# Exploring a minibinder's interface with a DMP19 domain protein

The starting design is a 64-residue minibinder that rests an opening loop and two helices against its target, a bacterial DNA mimic protein DMP19 C-terminal domain-containing protein.

Target: MNKNSALIDLSESERTKFGKEDFSAQSFPQKVFSAIWAAESEINNGGFAQYFQNTSCETAPFVFEAFEAIDAPRTADICRRAVAGAFPGGLPSTPEAISSAAADFTDDITEQLEALDSEFFQYPHNLTDLLFIFVSKHPEEFGPLPEVDDA

Starting design: RYVLRPPEGPDLLPEERRFYAERDRWYAEAFARGESPEEAYRRYQGLFIEHRQEAFIAAAERRR

Here is the predicted structure of the unmutated complex.
């Protein structure tokens, strides 16, 4: 089993809270996992614009800290710049307000976000490795992980 | 409203092109069954992350 398959199995298990509990109620390690899993899923599927418009946008206030927590500062900076560019007055205080604003993004904001999508897709960090290390350091939250065959 | 399109960059590697072709096929099948974009996304989310992360990490390593 490789690291990515192990993380997918974990994400679907009862050991993670991603998609199962309100984000705000999750412990710090669970928030880190949920925010990264949500961000990667949405951004790779339809970009930052999709991320901000869908319910996963509840993680947007935390996504910078989440990538910092797994030692991915370049990806954290990409996310910080996406938030700053999309919401120059600051993130709205609720997920509903974030999503509503995202539904009305101007062409200028959309083009800015597309450039940041391209930066995200360069994968300046191996996020699979970093997330696997992070969850391995928190067995009290995620339990023991299966052995993996590659580095 | 669901936004469904990452940019199609001119420098996509063969793995990245295959990934987006597979995504488009998954969504076409879901839409033919009457699913909304959001329903289709939620159903394929786990598998979609696996394919996209592996393709993009490999592509980034080859670009370096």
């Amino acid at each position: 089993m490789n690291k990515n398959s192990a993380l997918i199995d974990l994400s679907e298990s009862e050991r993670t809270k991603f998609g199962k509990e309100d984000f705000s109620a999750q412990s710090f390690p669970q928030k880190v996992f949920s925010a990264i899993w949500a961000a990667e899923s949405e951004i790779n599927n339809g970009g930052f614009a999709q991320y901000f418009q869908n319910t996963s946008c509840e993680t947007a206030p935390f996504v910078f800290e989440a990538f910092e927590a797994i030692d991915a500062p370049r990806t954290a900076d990409i996310c910080r710049r996406a938030v700053a560019g999309a919401f120059p007055g600051g993130l709205p205080s609720t997920p509903e307000a974030i999503s509503s604003a995202a539904a009305d993004f101007t062409d200028d904001i959309t083009e800015q976000l597309e450039a940041l999508d391209s930066e995200f897709f360069q994968y300046p960090h191996n996020l699979t490795d970093l997330l696997f290390i992070f969850v391995s350091k928190h067995p009290e939250e995620f339990g023991p992980l299966p052995e993996v065959d590659d580095a | 409203r669901y936004v469904l399109r990452p940019p199609e960059g001119p420098d996509l590697l063969p793995e990245e092109r295959r990934f987006y072709a597979e995504r488009d096929r998954w969504y076409a099948e879901a839409f033919a069954r009457g699913e909304s974009p959001e329903e289709a996304y939620r159903r394929y989310q786990g598998l979609f992350i696996e394919h996209r992360q592996e393709a993009f990490i490999a592509a980034a390593e080859r670009r370096r």

Helix 2 makes most of the contacts, running across target Trp37, Ser41, Asn44 and Asn45 to Phe121 and Tyr123. Helix 1 hydrogen-bonds to target Asn45, and the loop reaches target Gln50, Gln53 and Asn54. All structures and effects on binding here are computed, not measured.

## Design 1

Binder Tyr27, Tyr41 and Arg52 hydrogen-bond to target Asn45, Ser41 and Asn44, respectively, while its Arg64 has no steady partner. What does Tyr27→Lys + Tyr41→His + Arg52→Leu + Arg64→Ile do?

Result: The modelled interface deteriorates, and the binder cannot be placed reliably. No single mutation can be blamed.

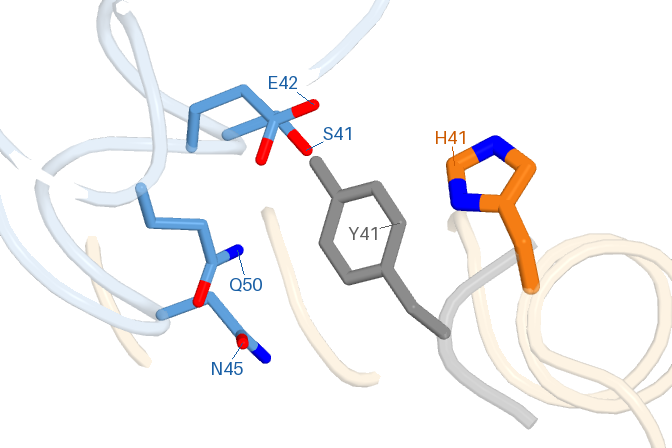
Tyr41→His near target Ser41, Glu42 and Asn45, with the old side chain gray, the new one orange and target residues blue. Only one of the repeated predictions is pictured each time, with dashes for its possible hydrogen bonds; the text counts only contacts that most of the models share.

## Design 2

Pro7, in the binder's loop, makes no lasting contact. How does Pro7→Met fare?

Result: The modelled interface improves, making this the running best. Met7 lies against target Gly46 and Phe121, probably supplying a hydrophobic contact beyond proline's reach. Binder Arg5 also gains a salt bridge to target Glu114.

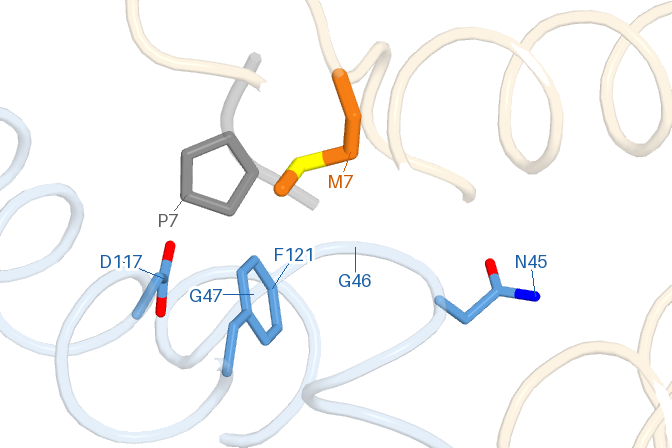
Pro7→Met near target Gly46 and Phe121.

## Design 3

On helix 2, Tyr41 hydrogen-bonds to target Ser41 and Glu42, while binder Phe48 now lacks a steady partner. Binder Arg52 and Phe56 touch target Asn44, with Phe56 also meeting target Phe121 and Tyr123. What follows from Tyr41→Phe + Phe48→Ile + Arg52→Leu + Phe56→His?

Result: The modelled interface improves greatly, and all four are carried forward. Phe41 keeps the ring's packing, Ile48 meets target Asn44 and Asn45, and His56 hydrogen-bonds to target Asn44. A better fit around these asparagines is plausible, though individual contributions cannot be separated.

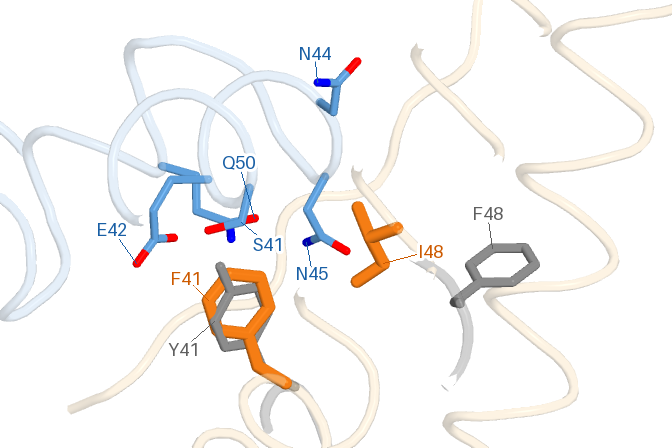
Tyr41→Phe + Phe48→Ile near target Ser41, Asn44 and Asn45.

## Design 4

Loop residue Arg5 stretches along target Gly46, Ala49 and Gln50. What happens with Arg5→Thr?

Result: The modelled interface deteriorates. Thr5 keeps the backbone hydrogen bond to target Gln50 but packs only against Gly46, suggesting it is too short to cover this surface.

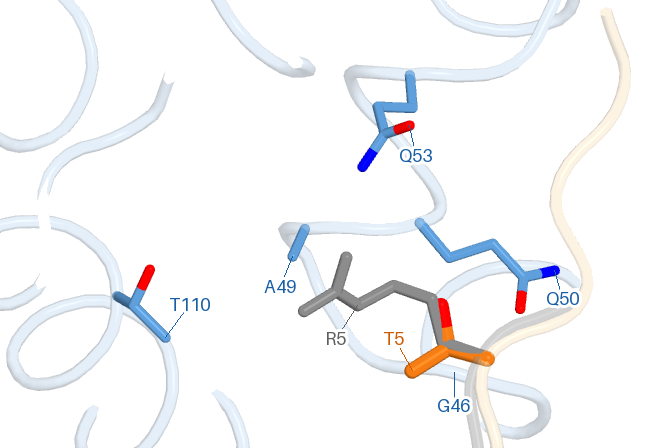
Arg5→Thr beside target Gly46, Ala49 and Gln50.

## Design 5

Binder Arg5 covers that same surface, while Gln45 on helix 2 touches target Phe18 and hydrogen-bonds to target Ser41. What about Arg5→Gln + Gln45→Ser?

Result: The modelled interface deteriorates sharply. Gln5 misses target Ala49, and Ser45 trades the old contacts for a hydrogen bond to target Trp37. Lost reach at either position could contribute.

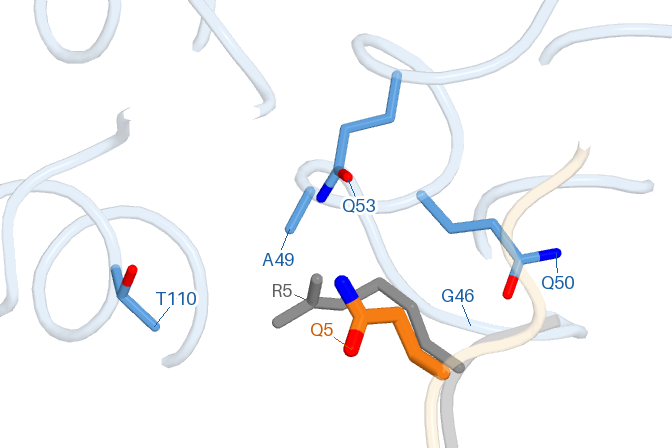
Arg5→Gln beside target Gly46, Ala49 and Gln50.

## Design 6

Binder Gln45 meets target Phe18 and Ser41, and Ile49, a helical turn away, meets target Trp37, Glu40 and Ser41. How does Gln45→His + Ile49→Phe compare?

Result: A large deterioration of the modelled interface follows. Both rings contact target Trp37 but neither retains Ser41, so their bulk may fit this patch poorly.

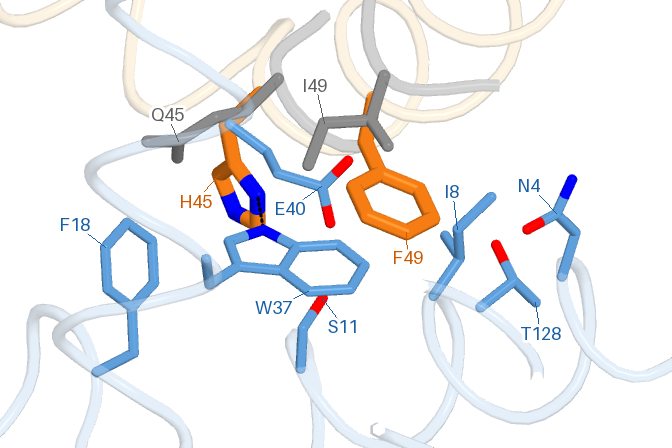
Gln45→His + Ile49→Phe near target Ile8, Phe18, Trp37 and Glu40.

## Design 7

Glu38 on helix 2 only grazes target Thr55. What comes of Glu38→His?

Result: The modelled interface is essentially unchanged, and the running best stands. Histidine is equally peripheral, which probably explains the indifference.

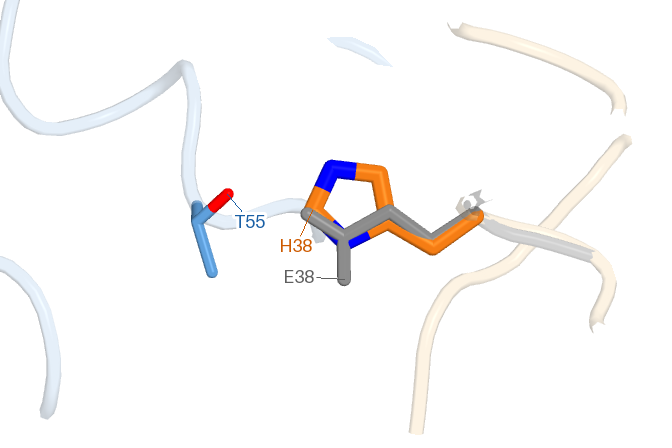
Glu38→His beside target Thr55.

## Design 8

What does Gln45→Ser do alone, replacing the binder side chain that rests on target Phe18 and Ser41?

Result: The modelled interface deteriorates markedly. Ser45 still touches target Phe18 but hydrogen-bonds to Trp37 instead of Ser41, and binder Tyr27 and Phe41 stop packing against target Asn45. Glutamine's length seems to help seat the helix.

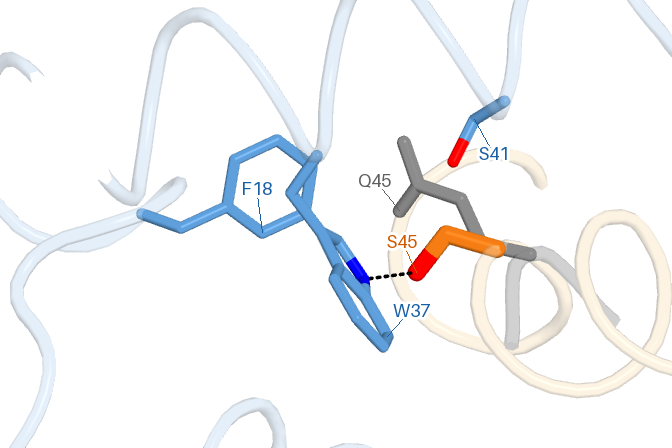
Gln45→Ser near target Phe18, Trp37 and Ser41.

## Design 9

In the binder's loop, Leu4 brushes target Asn45 and Gln50, Pro6 has no steady partner, and Met7 meets target Gly46 and Phe121. Binder His56 hydrogen-bonds to target Asn44. How does Leu4→Phe + Pro6→Phe + Met7→Arg + His56→Phe fare?

Result: The modelled interface deteriorates severely, leaving no dependable binding arrangement. Losing Met7 may matter, but the mutations cannot be disentangled.

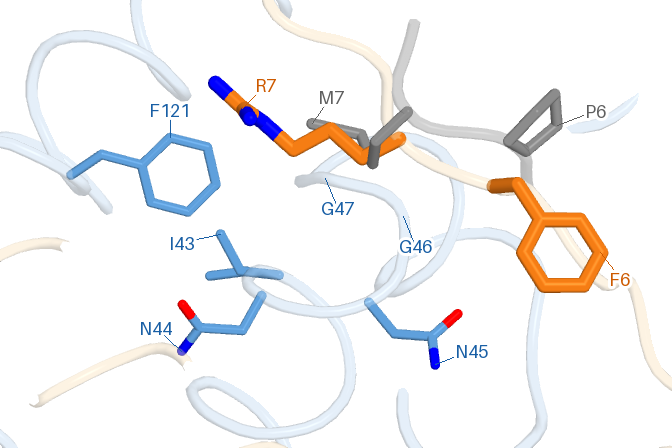
Pro6→Phe + Met7→Arg near target Asn45, Gly46 and Phe121.

## Design 10

Loop residue Gly9 has no stable contact, while binder His56 engages target Asn44, Phe121 and Tyr123. What is the effect of Gly9→Arg + His56→Arg?

Result: The modelled interface improves, and both join the running best. Arg56 keeps histidine's partners, while Arg9 forms a salt bridge with target Asp117 and hydrogen-bonds to target Ser118 and the Glu114 backbone. Positive charge beside this acidic patch is a plausible reason, although neither mutation is tested alone.

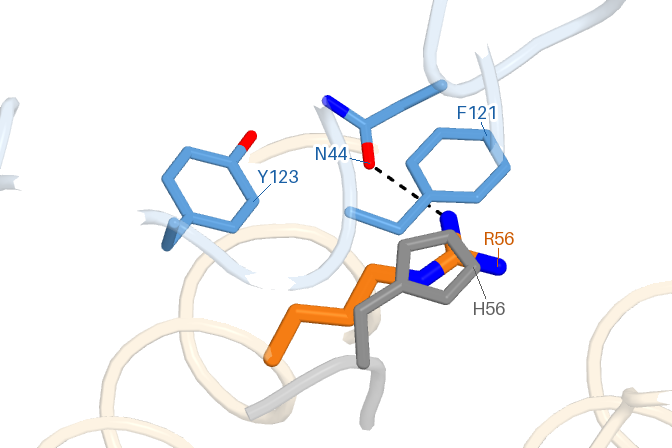
His56→Arg near target Asn44, Phe121 and Tyr123.

## Design 11

Leu12 in the binder's loop has no regular partner. What does Leu12→Phe bring?

Result: The modelled interface deteriorates, even though Phe12 reaches target Phe121. Other contacts come and go without clearly explaining the outcome.

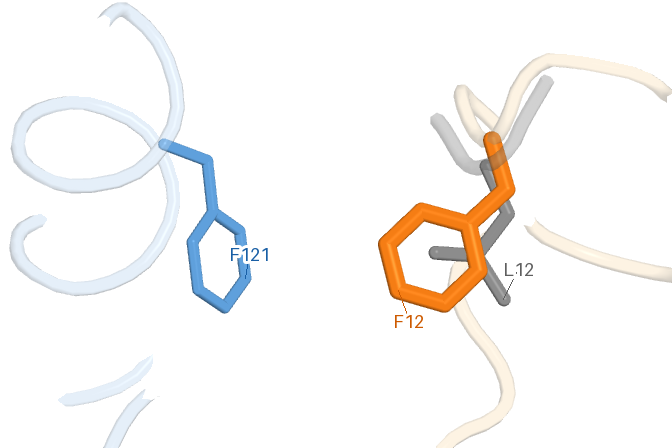
Leu12→Phe beside target Phe121.

## Design 12

Leu52 on helix 2 leans on target Asn44. What happens when Leu52→Gly removes its side chain?

Result: The modelled interface improves, and glycine is carried forward. Gly52 scarcely reaches target Asn44, but binder Tyr20 gains packing against target Asn45, as does binder Ile48 against target Ser41. Removing bulk may let these neighbours settle closer.

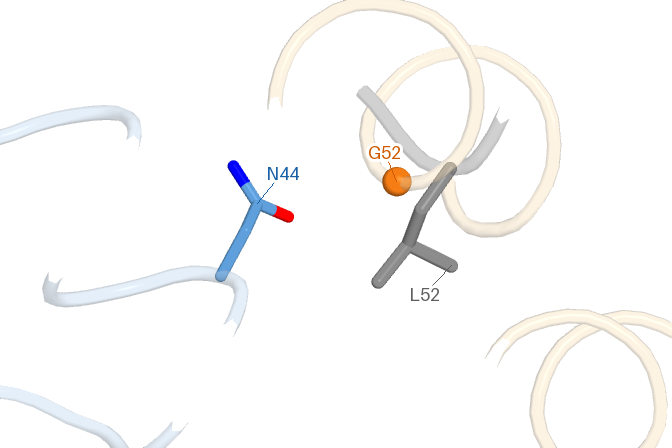
Leu52→Gly beside target Asn44.

## Design 13

Gly46 on helix 2 skims target Ile8 and Trp37. How does Gly46→Ala compare?

Result: The modelled interface holds steady, and the mutation is not kept. The added methyl meets target Ile8, apparently to little effect.

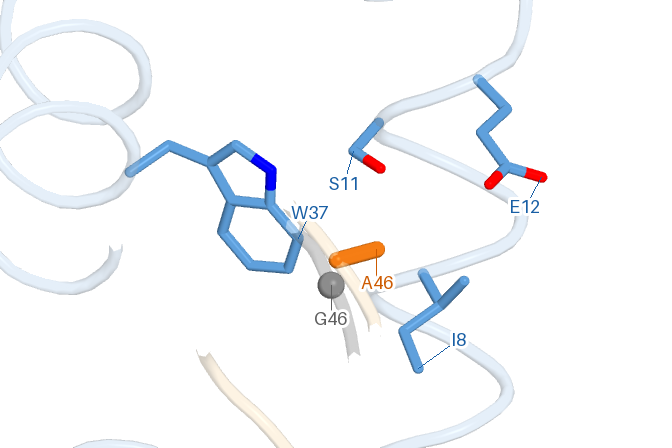
Gly46→Ala near target Ile8 and Trp37.

## Design 14

Loop residue Val3 contacts target Gln53 and Asn54. The binder's own Gln53 rests on target Tyr123 and hydrogen-bonds to target Thr128, while binder Arg42 and Ala60 make only glancing contacts. What follows from Val3→Met + Arg42→Pro + Gln53→Phe + Ala60→His?

Result: The modelled interface deteriorates heavily, despite a hydrogen bond from His60 to the target Phe121 backbone. Phe53 loses the bond to target Thr128, and proline may distort helix 2; either could contribute.

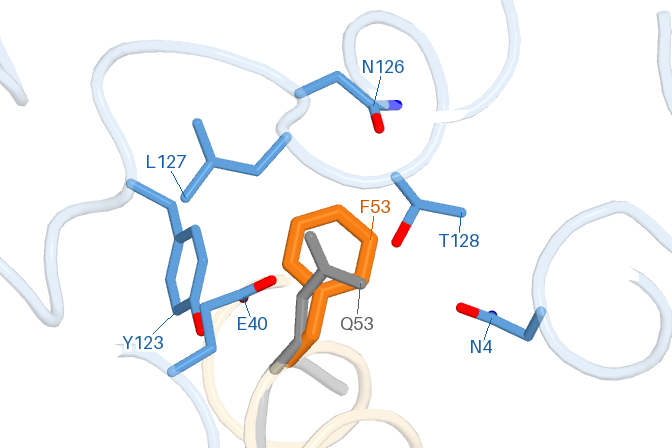
Gln53→Phe near target Glu40, Tyr123 and Thr128.

## Design 15

Binder Phe41 covers target Ser41, Glu42 and Asn45, and binder Gln53 spans target Tyr123 and Thr128. What about Phe41→Asn + Gln53→Phe?

Result: The modelled interface deteriorates greatly, and the binder shifts. Asn41 makes only faint contact, while Phe53 meets target Tyr123 and Asn126 without bonding to Thr128. Lost packing and lost hydrogen bonding may both count.

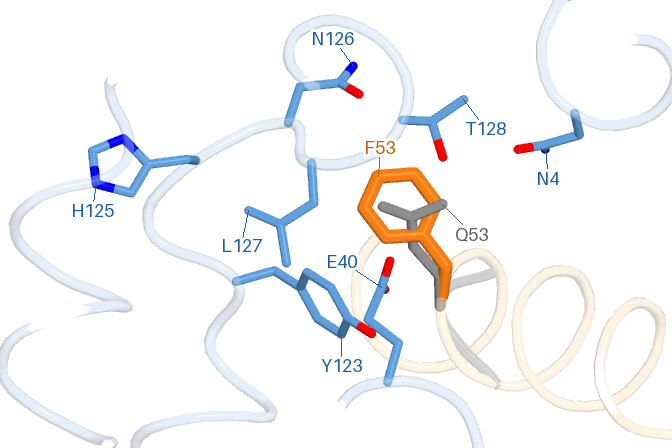
Gln53→Phe near target Tyr123, Asn126 and Thr128.

## Design 16

Arg56 on helix 2 hydrogen-bonds to target Asn44 and lies against target Phe121 and Tyr123. What does Arg56→Val do?

Result: Little changes overall in the modelled interface, so arginine stays. Val56 touches both rings without the hydrogen bonds, suggesting those bonds are dispensable here.

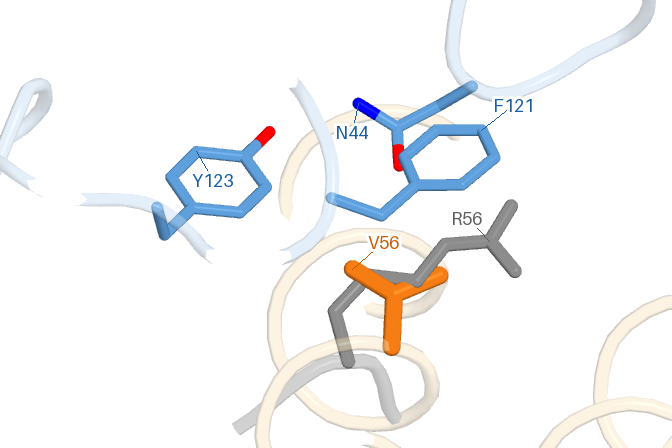
Arg56→Val near target Asn44, Phe121 and Tyr123.

## Design 17

Loop residue Arg5 covers target Gly46, Ala49 and Gln50 and now hydrogen-bonds to target Gln53. How does Arg5→Tyr fare?

Result: The modelled interface stays about level, leaving the running best in place. Tyr5 reproduces these contacts, so reach appears to matter more than charge.

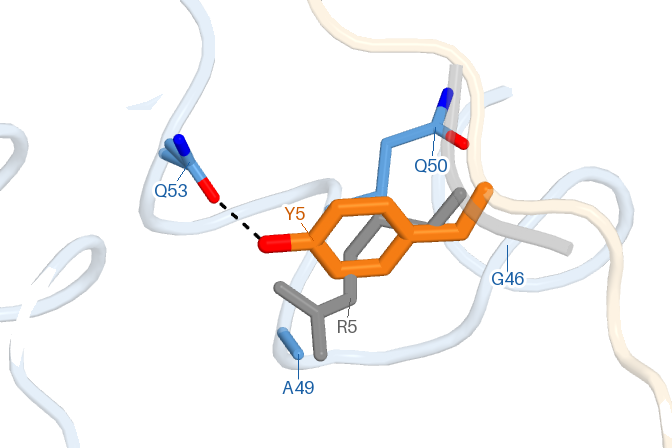
Arg5→Tyr beside target Gly46, Ala49, Gln50 and Gln53.

## Design 18

Phe19 on helix 1 brushes target Asn44, while binder Gln53 engages target Tyr123 and Thr128. What comes of Phe19→Gln + Gln53→Val?

Result: The modelled interface deteriorates steeply. Gln19 has no steady partner, Val53 only grazes target Glu40 and Thr128, and the binder moves, losing its salt bridge to target Asp117. Losing Gln53 is a likely cause, though it is never mutated alone.

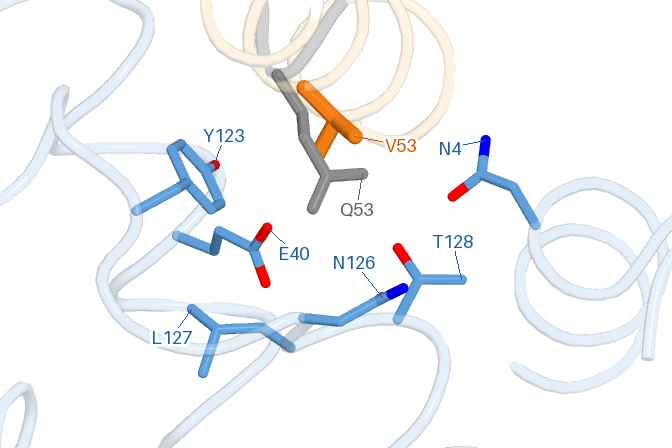
Gln53→Val near target Glu40, Tyr123 and Thr128.

## What does this target want from a binder?

Design 12 ranks best overall, with a confidently predicted interface far better than that of the start. It differs from the start by Pro7→Met + Gly9→Arg + Tyr41→Phe + Phe48→Ile + Arg52→Gly + Phe56→Arg.

Final design: RYVLRPMERPDLLPEERRFYAERDRWYAEAFARGESPEEAFRRYQGLIIEHGQEARIAAAERRR

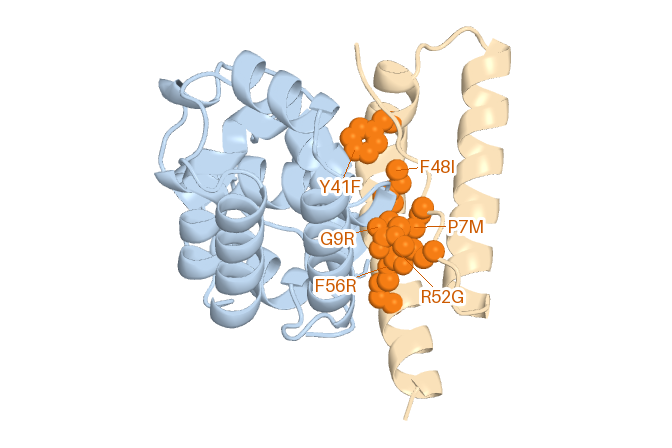
The whole final complex, with the target pale blue, the binder pale orange and side chains that differ from the start as orange spheres.

In the binder's loop, the predictions favor long side chains: arginine or tyrosine at 5 along target Ala49 and Gln50, methionine at 7 against target Gly46 and Phe121, and probably arginine at 9 beside target Asp117.

On helix 2, they favor glutamine at 45 to hydrogen-bond with target Ser41, and glycine over leucine at 52, facing target Asn44. Position 56 accepts arginine or valine against target Phe121 and Tyr123. Combined mutations more tentatively support binder Phe41, Ile48 and Ile49 for packing around target Ser41, and binder Gln53 for bonding to target Thr128.

The predictions disfavor threonine at binder position 5, serine at 45 and phenylalanine at 12, along with combinations that put rings at 45 and 49 or replace binder Gln53 with a nonpolar residue.